# Substitutions in a minibinder against the PLAT domain of phospholipase C

The target was the PLAT domain of phospholipase C from Paraclostridium bifermentans.

Target sequence: NEFNIVLKTADNKYAGTDDNVYFGFETNEGKKFEWKLDNAGNDFERNQVDNYILKTKDGEEVDINNISNYWIRKERLTSISDDWELSNFKLIANGKVIQQQDVNKVFTGNETYYINK

Starting minibinder sequence: GNFYFTEEEAGPDISPRDLRREVFALIFRILKKRGYGDREARRMAIYLIRNMSPKERRELIERAVRKYRRRRARARRAQ

Folding the sequences together gives this model.
Amino acid sequence: NEFNIVLKTADNKYAGTDDNVYFGFETNEGKKFEWKLDNAGNDFERNQVDNYILKTKDGEEVDINNISNYWIRKERLTSISDDWELSNFKLIANGKVIQQQDVNKVFTGNETYYINK
Amino acid sequence: GNFYFTEEEAGPDISPRDLRREVFALIFRILKKRGYGDREARRMAIYLIRNMSPKERRELIERAVRKYRRRRARARRAQ
Repeated sequence: NEFNIVLKTADNKYAGTDDNVYFGFETNEGKKFEWKLDNAGNDFERNQVDNYILKTKDGEEVDINNISNYWIRKERLTSISDDWELSNFKLIANGKVIQQQDVNKVFTGNETYYINK
Repeated sequence: GNFYFTEEEAGPDISPRDLRREVFALIFRILKKRGYGDREARRMAIYLIRNMSPKERRELIERAVRKYRRRRARARRAQ
């Protein structure tokens, strides 16, 4: 499978972040996959849409119907949080949007947002 | 802890002085974002650089170098 996650950082003052951001999911059997969202440019700038192609190691296949939950996780780069405001996301599998949400959430500190819970 | 960075920490793409400036700017921006005034944010940034853990130091250096490289690459393409 080819997965893409598309994330929009809000168009509010200070919405962007230099902290680490991850996307992950867990299968019904408890197997976890997680990627650090890290493109060549400056990620997670105010009002920016960032697209990340998510590839499993060695092309491992994952059935989208076997995924129990998804998450977006922020991790502090330093002891001081660079808060991040996420407007919305889209998860795309094999060219089709399989999940999307208006989130409108400020991530503070080390924080995980669970999508299907 | 040490406010200054070594040639080894900086690597080939950035001078120790430029690395220090980049790291300071990153932390200063975060502190200003949290509402500190200029004088206090400057003092706190210096304190944080001197007192960060080895793990924090490595991650912060890596991020600062990446931001510096990106800025240089963009500037070259614009000329």

Every structure and effect on binding described here was computed, not measured.

1. The first design combined I30→E in binder helix 1 with R70→W in helix 3, and came out far behind the start in the prediction. I30 had rested against target I80 and D82, while R70 had lain along target A40 and G41. No reliable pose emerged, so the new contacts were unknown. Glutamate beside target D82 may have been repelled, but neither substitution could be blamed alone.

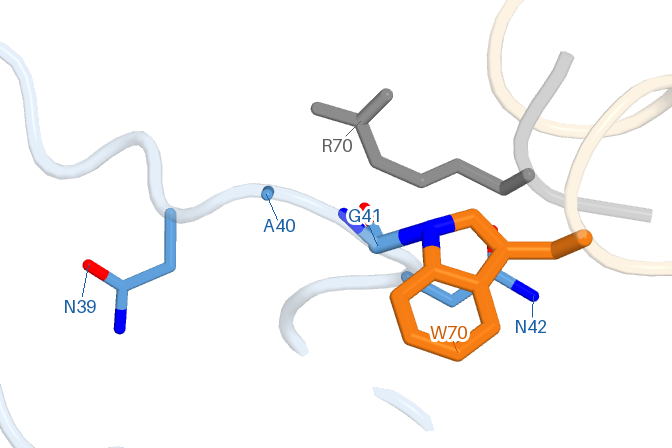
R70→W beside target N39, A40, G41 and N42, with the old side chain gray, the new one orange and target residues blue. Dashes in these pictures mark polar contacts in a single prediction; some don't hold up in repeat predictions, and the text doesn't count them.

2. R34→K in helix 1 and R63→H in helix 3 were together predicted to be tolerated, leaving the start as the current lead. Lysine kept the salt bridge to target D83 and also reached I80 and the S81 backbone. Histidine stayed against target L77, giving up hydrogen bonds to N20 and the D18 backbone but ending arginine's close approach to the positive K36. These gains and losses may have cancelled.

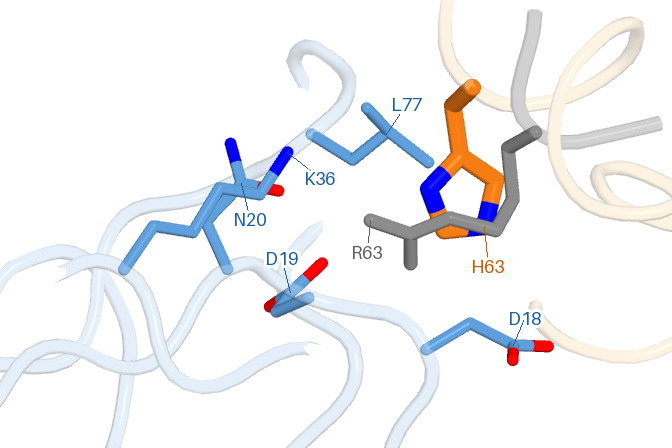
R63→H with target D18, N20, K36 and L77.

3. With R34→Q alone, the modelled interface held about level, and the substitution was not kept. The salt bridge to target D83 gave way to a hydrogen bond with the backbone of target S81, suggesting that this position could do without a positive charge.

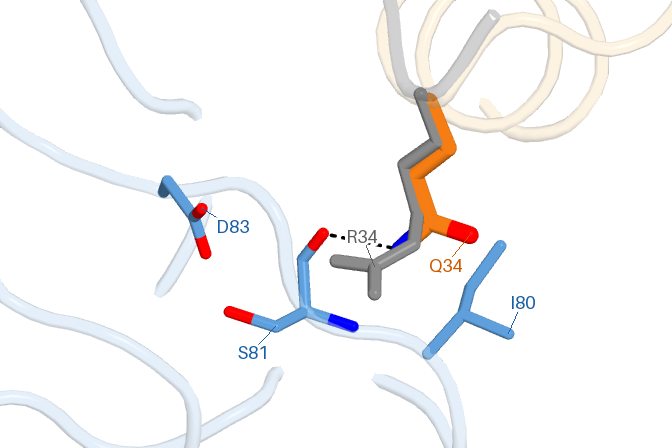
R34→Q with target I80, S81 and D83.

4. The next design carried I30→K, K32→W and K33→V in helix 1 and L48→T in helix 2, and the modelled interface deteriorated sharply. K33 had hydrogen-bonded to the target backbone at Y14, G16 and D83 and paired with D82, whereas valine only leaned on Y14. K30 lost target I80 and formed salt bridges with D18 and D82, which binder R29 relinquished. W32 and T48 merely grazed the target. Losing the K33 network was a plausible cause, though not an isolated one.

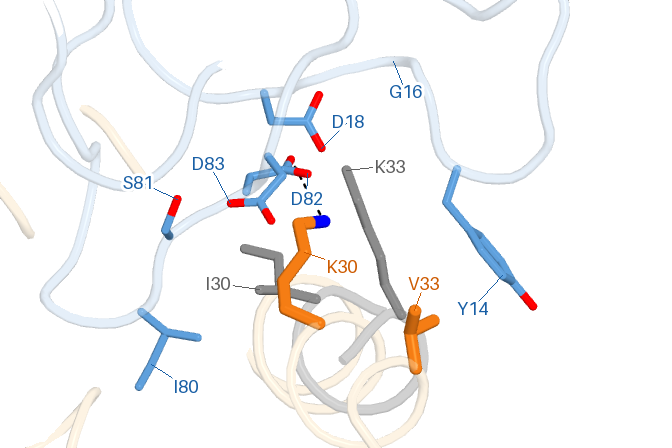
I30→K and K33→V with target Y14, G16, D18, I80, D82 and D83.

5. K67→E, in helix 3, was predicted to be severely damaging. Lysine had lain against target D18 in a salt bridge, while glutamate only brushed target N42. Binder R29 also lost its pairing with target D82. Reversing a charge near these acidic loops apparently cost more than the starting design could absorb.

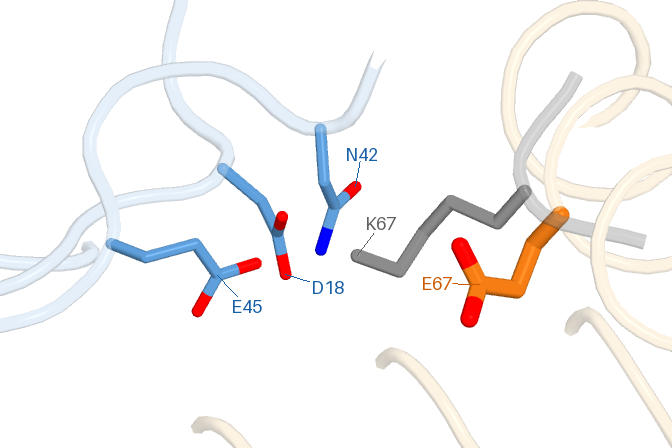
K67→E with target D18, N42 and E45.

6. A design with I30→T, K33→M, R66→H and R70→L fell far behind the current lead in the prediction. It replaced the side chains that had met target I80 and D82 (I30), the backbone around Y14 (K33), D38 (R66) and A40 (R70). The binder could not be placed with confidence, so the likely cost of stripping positive charge from opposite an acidic surface remained an inference.

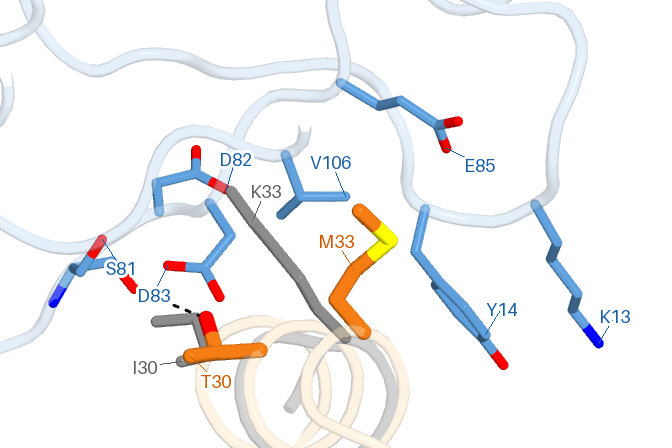
K33→M and I30→T, with the old binder laid onto the new pose, near target K13, Y14, D82 and D83.

7. On its own, R70→K made little difference to the prediction and was not adopted. Arginine had hydrogen-bonded to the backbone of target A40, and lysine settled against G41 and N42 instead. Either long, positive side chain seemed acceptable beside this loop.

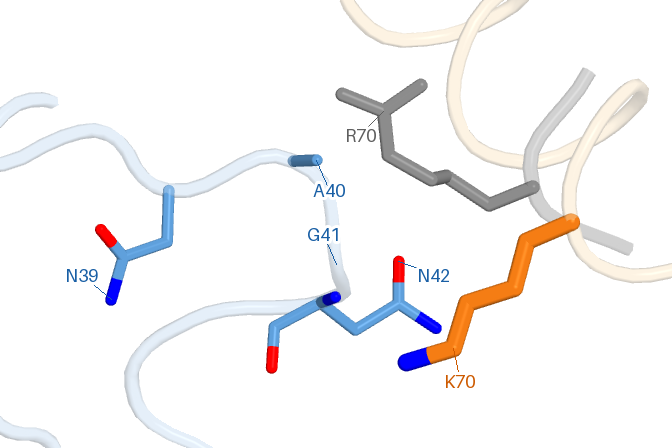
R70→K with target N39, A40, G41 and N42.

8. When R34→K, E56→R, K67→E and R70→K were combined, the modelled interface deteriorated. K34 kept the salt bridge to target D83, and R56 in helix 3 bonded to the target backbone at R76 and L77 in place of S79. K70 now paired with target D38 and D43, but E67 again lost target D18. The setback was smaller than with K67→E alone, so the other substitutions appeared to compensate in part.

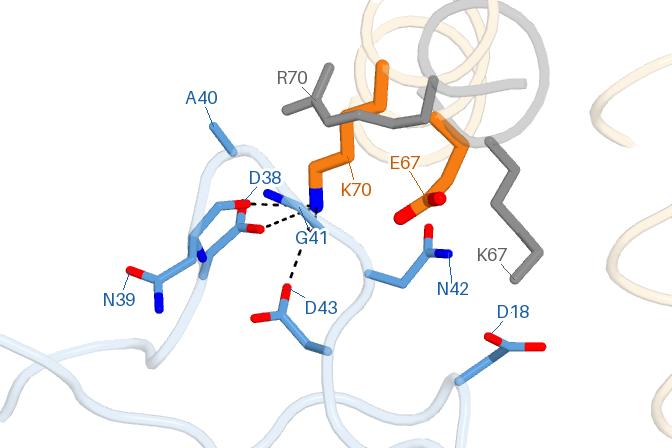
R70→K and K67→E with target D18 and the loop from D38 to D43.

9. I30→A, made alone, was predicted to be highly damaging. Isoleucine had spanned target I80 and D82, but alanine reached only D82. Contacts gained by neighbouring binder residues did not make up the difference, which pointed to hydrophobic packing on target I80 as an important job of position 30. Designs 1, 4 and 6, which also replaced I30, fitted that reading.

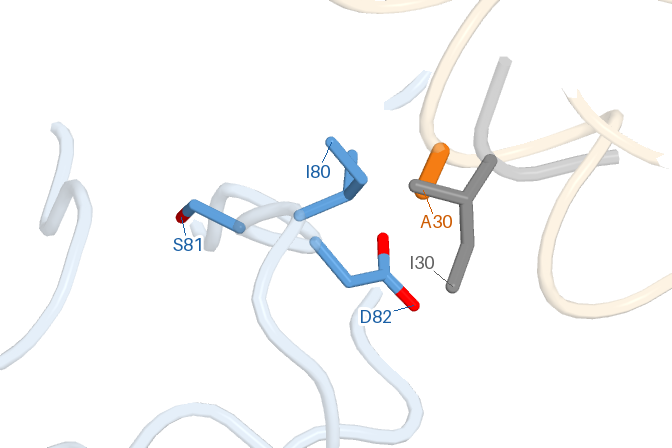
I30→A with target I80, S81 and D82.

10. The design bearing I27→Y, L48→Y, R63→H and R70→K came out ahead in the prediction and became the current lead. I27 in helix 1 had made no lasting contact, and L48 had only skimmed the target. Both larger tyrosines reached target I80, with Y27 also touching T78. H63 lay against target D18 and L77, while K70 formed salt bridges with target D38 and D43 and hydrogen bonds to the N39 and G41 backbone. Since R63→H and R70→K had appeared in neutral designs, the tyrosines were tempting explanations, but neither was tested alone.

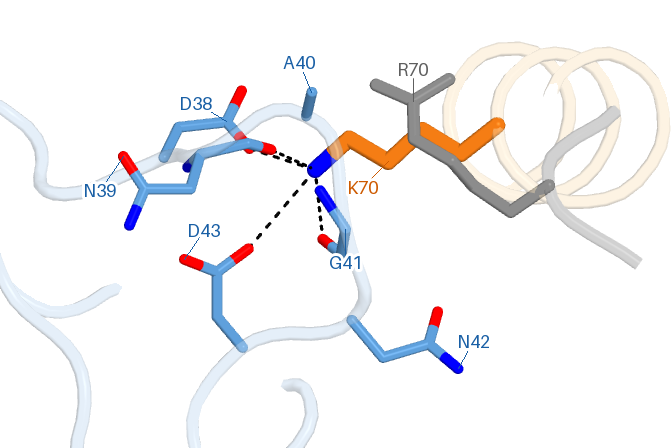
R70→K with target D38, N39, G41 and D43.

11. L31→F, K33→S, Y48→M and H63→E were applied to this new lead, and the modelled interface deteriorated greatly. F31 and M48 still touched target I80, and E63 gained a salt bridge to target K36 while leaving D18. Serine at 33, like valine earlier, retained only target Y14. Short, uncharged side chains seemed unable to replace lysine's bonds to the target backbone and D82, although the accompanying substitutions may have contributed.

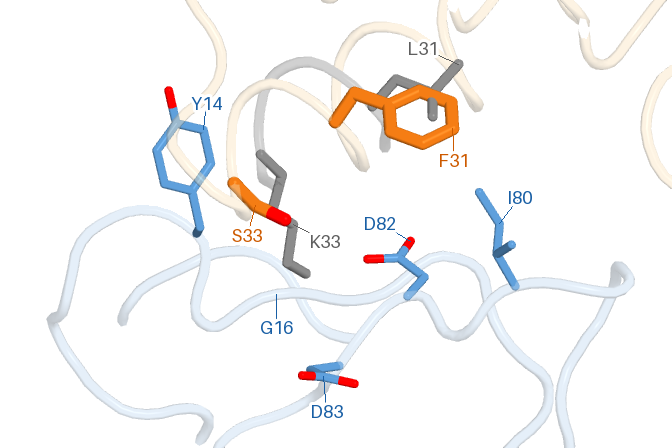
K33→S and L31→F with target Y14, G16, I80, D82 and D83.

12. K70→Q finished behind the current lead in the prediction. Glutamine still touched target A40 and hydrogen-bonded to the G41 backbone, but the salt bridges to D38 and D43 and the bond to N39 disappeared. As a single substitution, it offered fairly direct evidence that positive charge helped here.

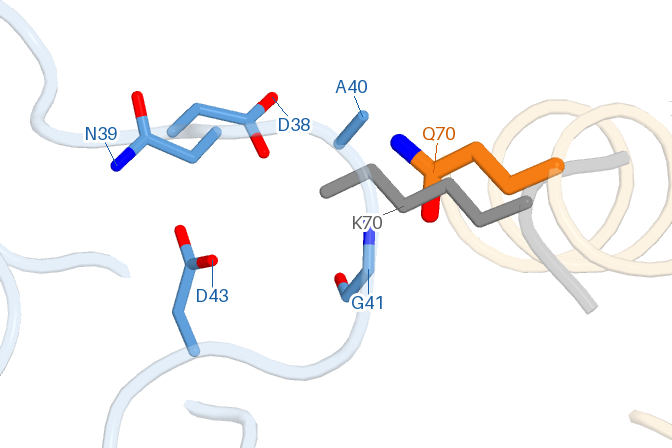
K70→Q with target D38, N39, A40, G41 and D43.

13. Y47→F in helix 2 and A64→T in helix 3 were predicted to be slightly advantageous, and both were carried forward into the current lead. Neither position made steady contact with the target before or after, so the contacts did not explain the small gain.

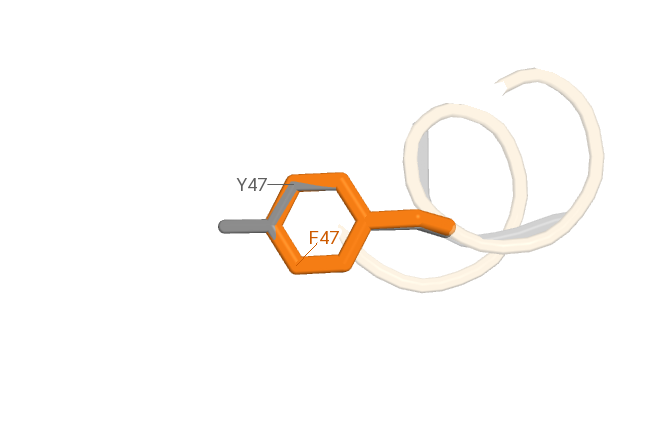
Y47→F, with no target residue near enough to be drawn.

14. With L60→V in helix 3, the modelled interface improved, and this design became the current lead. Leucine had touched target L77 and T78. Valine kept only L77, while binder E56 gained packing against target S79. The smaller side chain may have let the helix sit more comfortably on this loop.

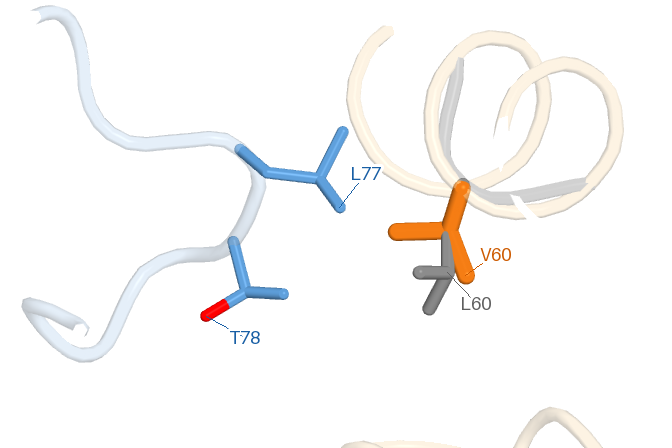
L60→V with target L77 and T78.

15. P12→E, in a binder loop, left the prediction essentially unchanged and was not retained. Neither proline nor glutamate engaged the target consistently, as expected for a position outside the interface.

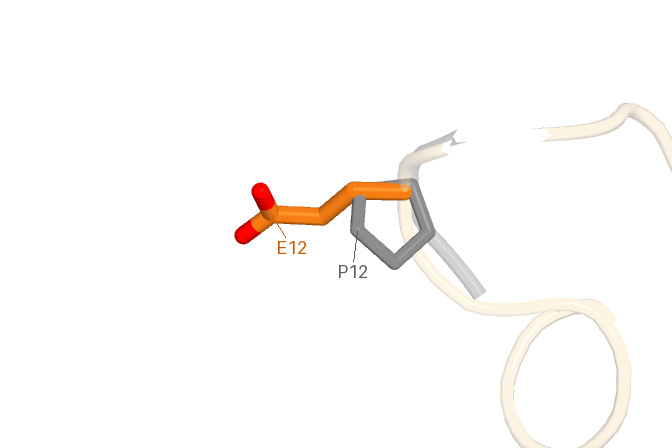
P12→E, with no target residue close enough to be shown.

16. R66→K and K67→E together were predicted to be tolerated, and the current lead stood. K66 preserved the salt bridge to target D38, whereas E67 lost target D18 and sat near the like-charged D38 and D43. Binder R74 picked up contacts with target A40 and G41. These may have compensated, but the contacts did not fully explain the contrast with designs 5 and 8. The cost of K67→E evidently depended on the surrounding sequence.

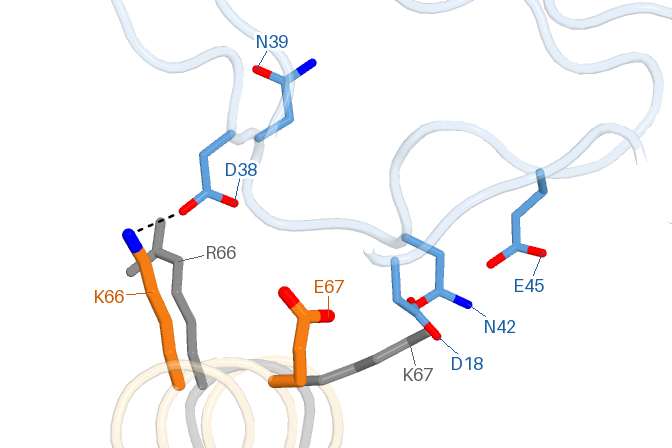
K67→E and R66→K with target D18, D38, N39, N42 and E45.

Design 14 was the best overall and came out far ahead of the start in the prediction. It carried I27→Y, Y47→F, L48→Y, L60→V, R63→H, A64→T and R70→K.

Final sequence: GNFYFTEEEAGPDISPRDLRREVFALYFRILKKRGYGDREARRMAIFYIRNMSPKERREVIEHTVRKYRKRRARARRAQ

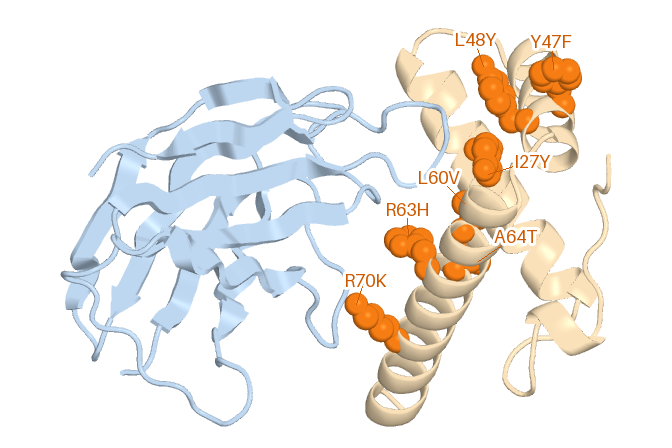
The final complex, with the target pale blue, the binder pale orange and side chains that differ from the start as orange spheres.

The predictions favored a binder that packed against the target loop from L77 to I80 and offered positive charges to the nearby aspartates. Binder I30, L31 and Y48 gathered around target I80, with Y27 on T78 and V60 and H63 on L77. A sizeable hydrophobic side chain at 30 was the best-supported preference, while at 60 valine did better than leucine.

Among the binder's charges, the predictions favored lysine at 33, reaching target D82 and the neighbouring backbone, although that position was never varied alone. They also favored a positive residue at 70, where lysine met target D38 and D43. Binder R29, R66 and K67 supplied further salt bridges to target D18, D38 and D82, and positions 12 and 34 accepted the changes tried. The things to avoid were shrinking I30 or making it polar, replacing K33 with an uncharged residue and neutralizing position 70. Glutamate at 67 was a risk, tolerated in only one of the settings tried.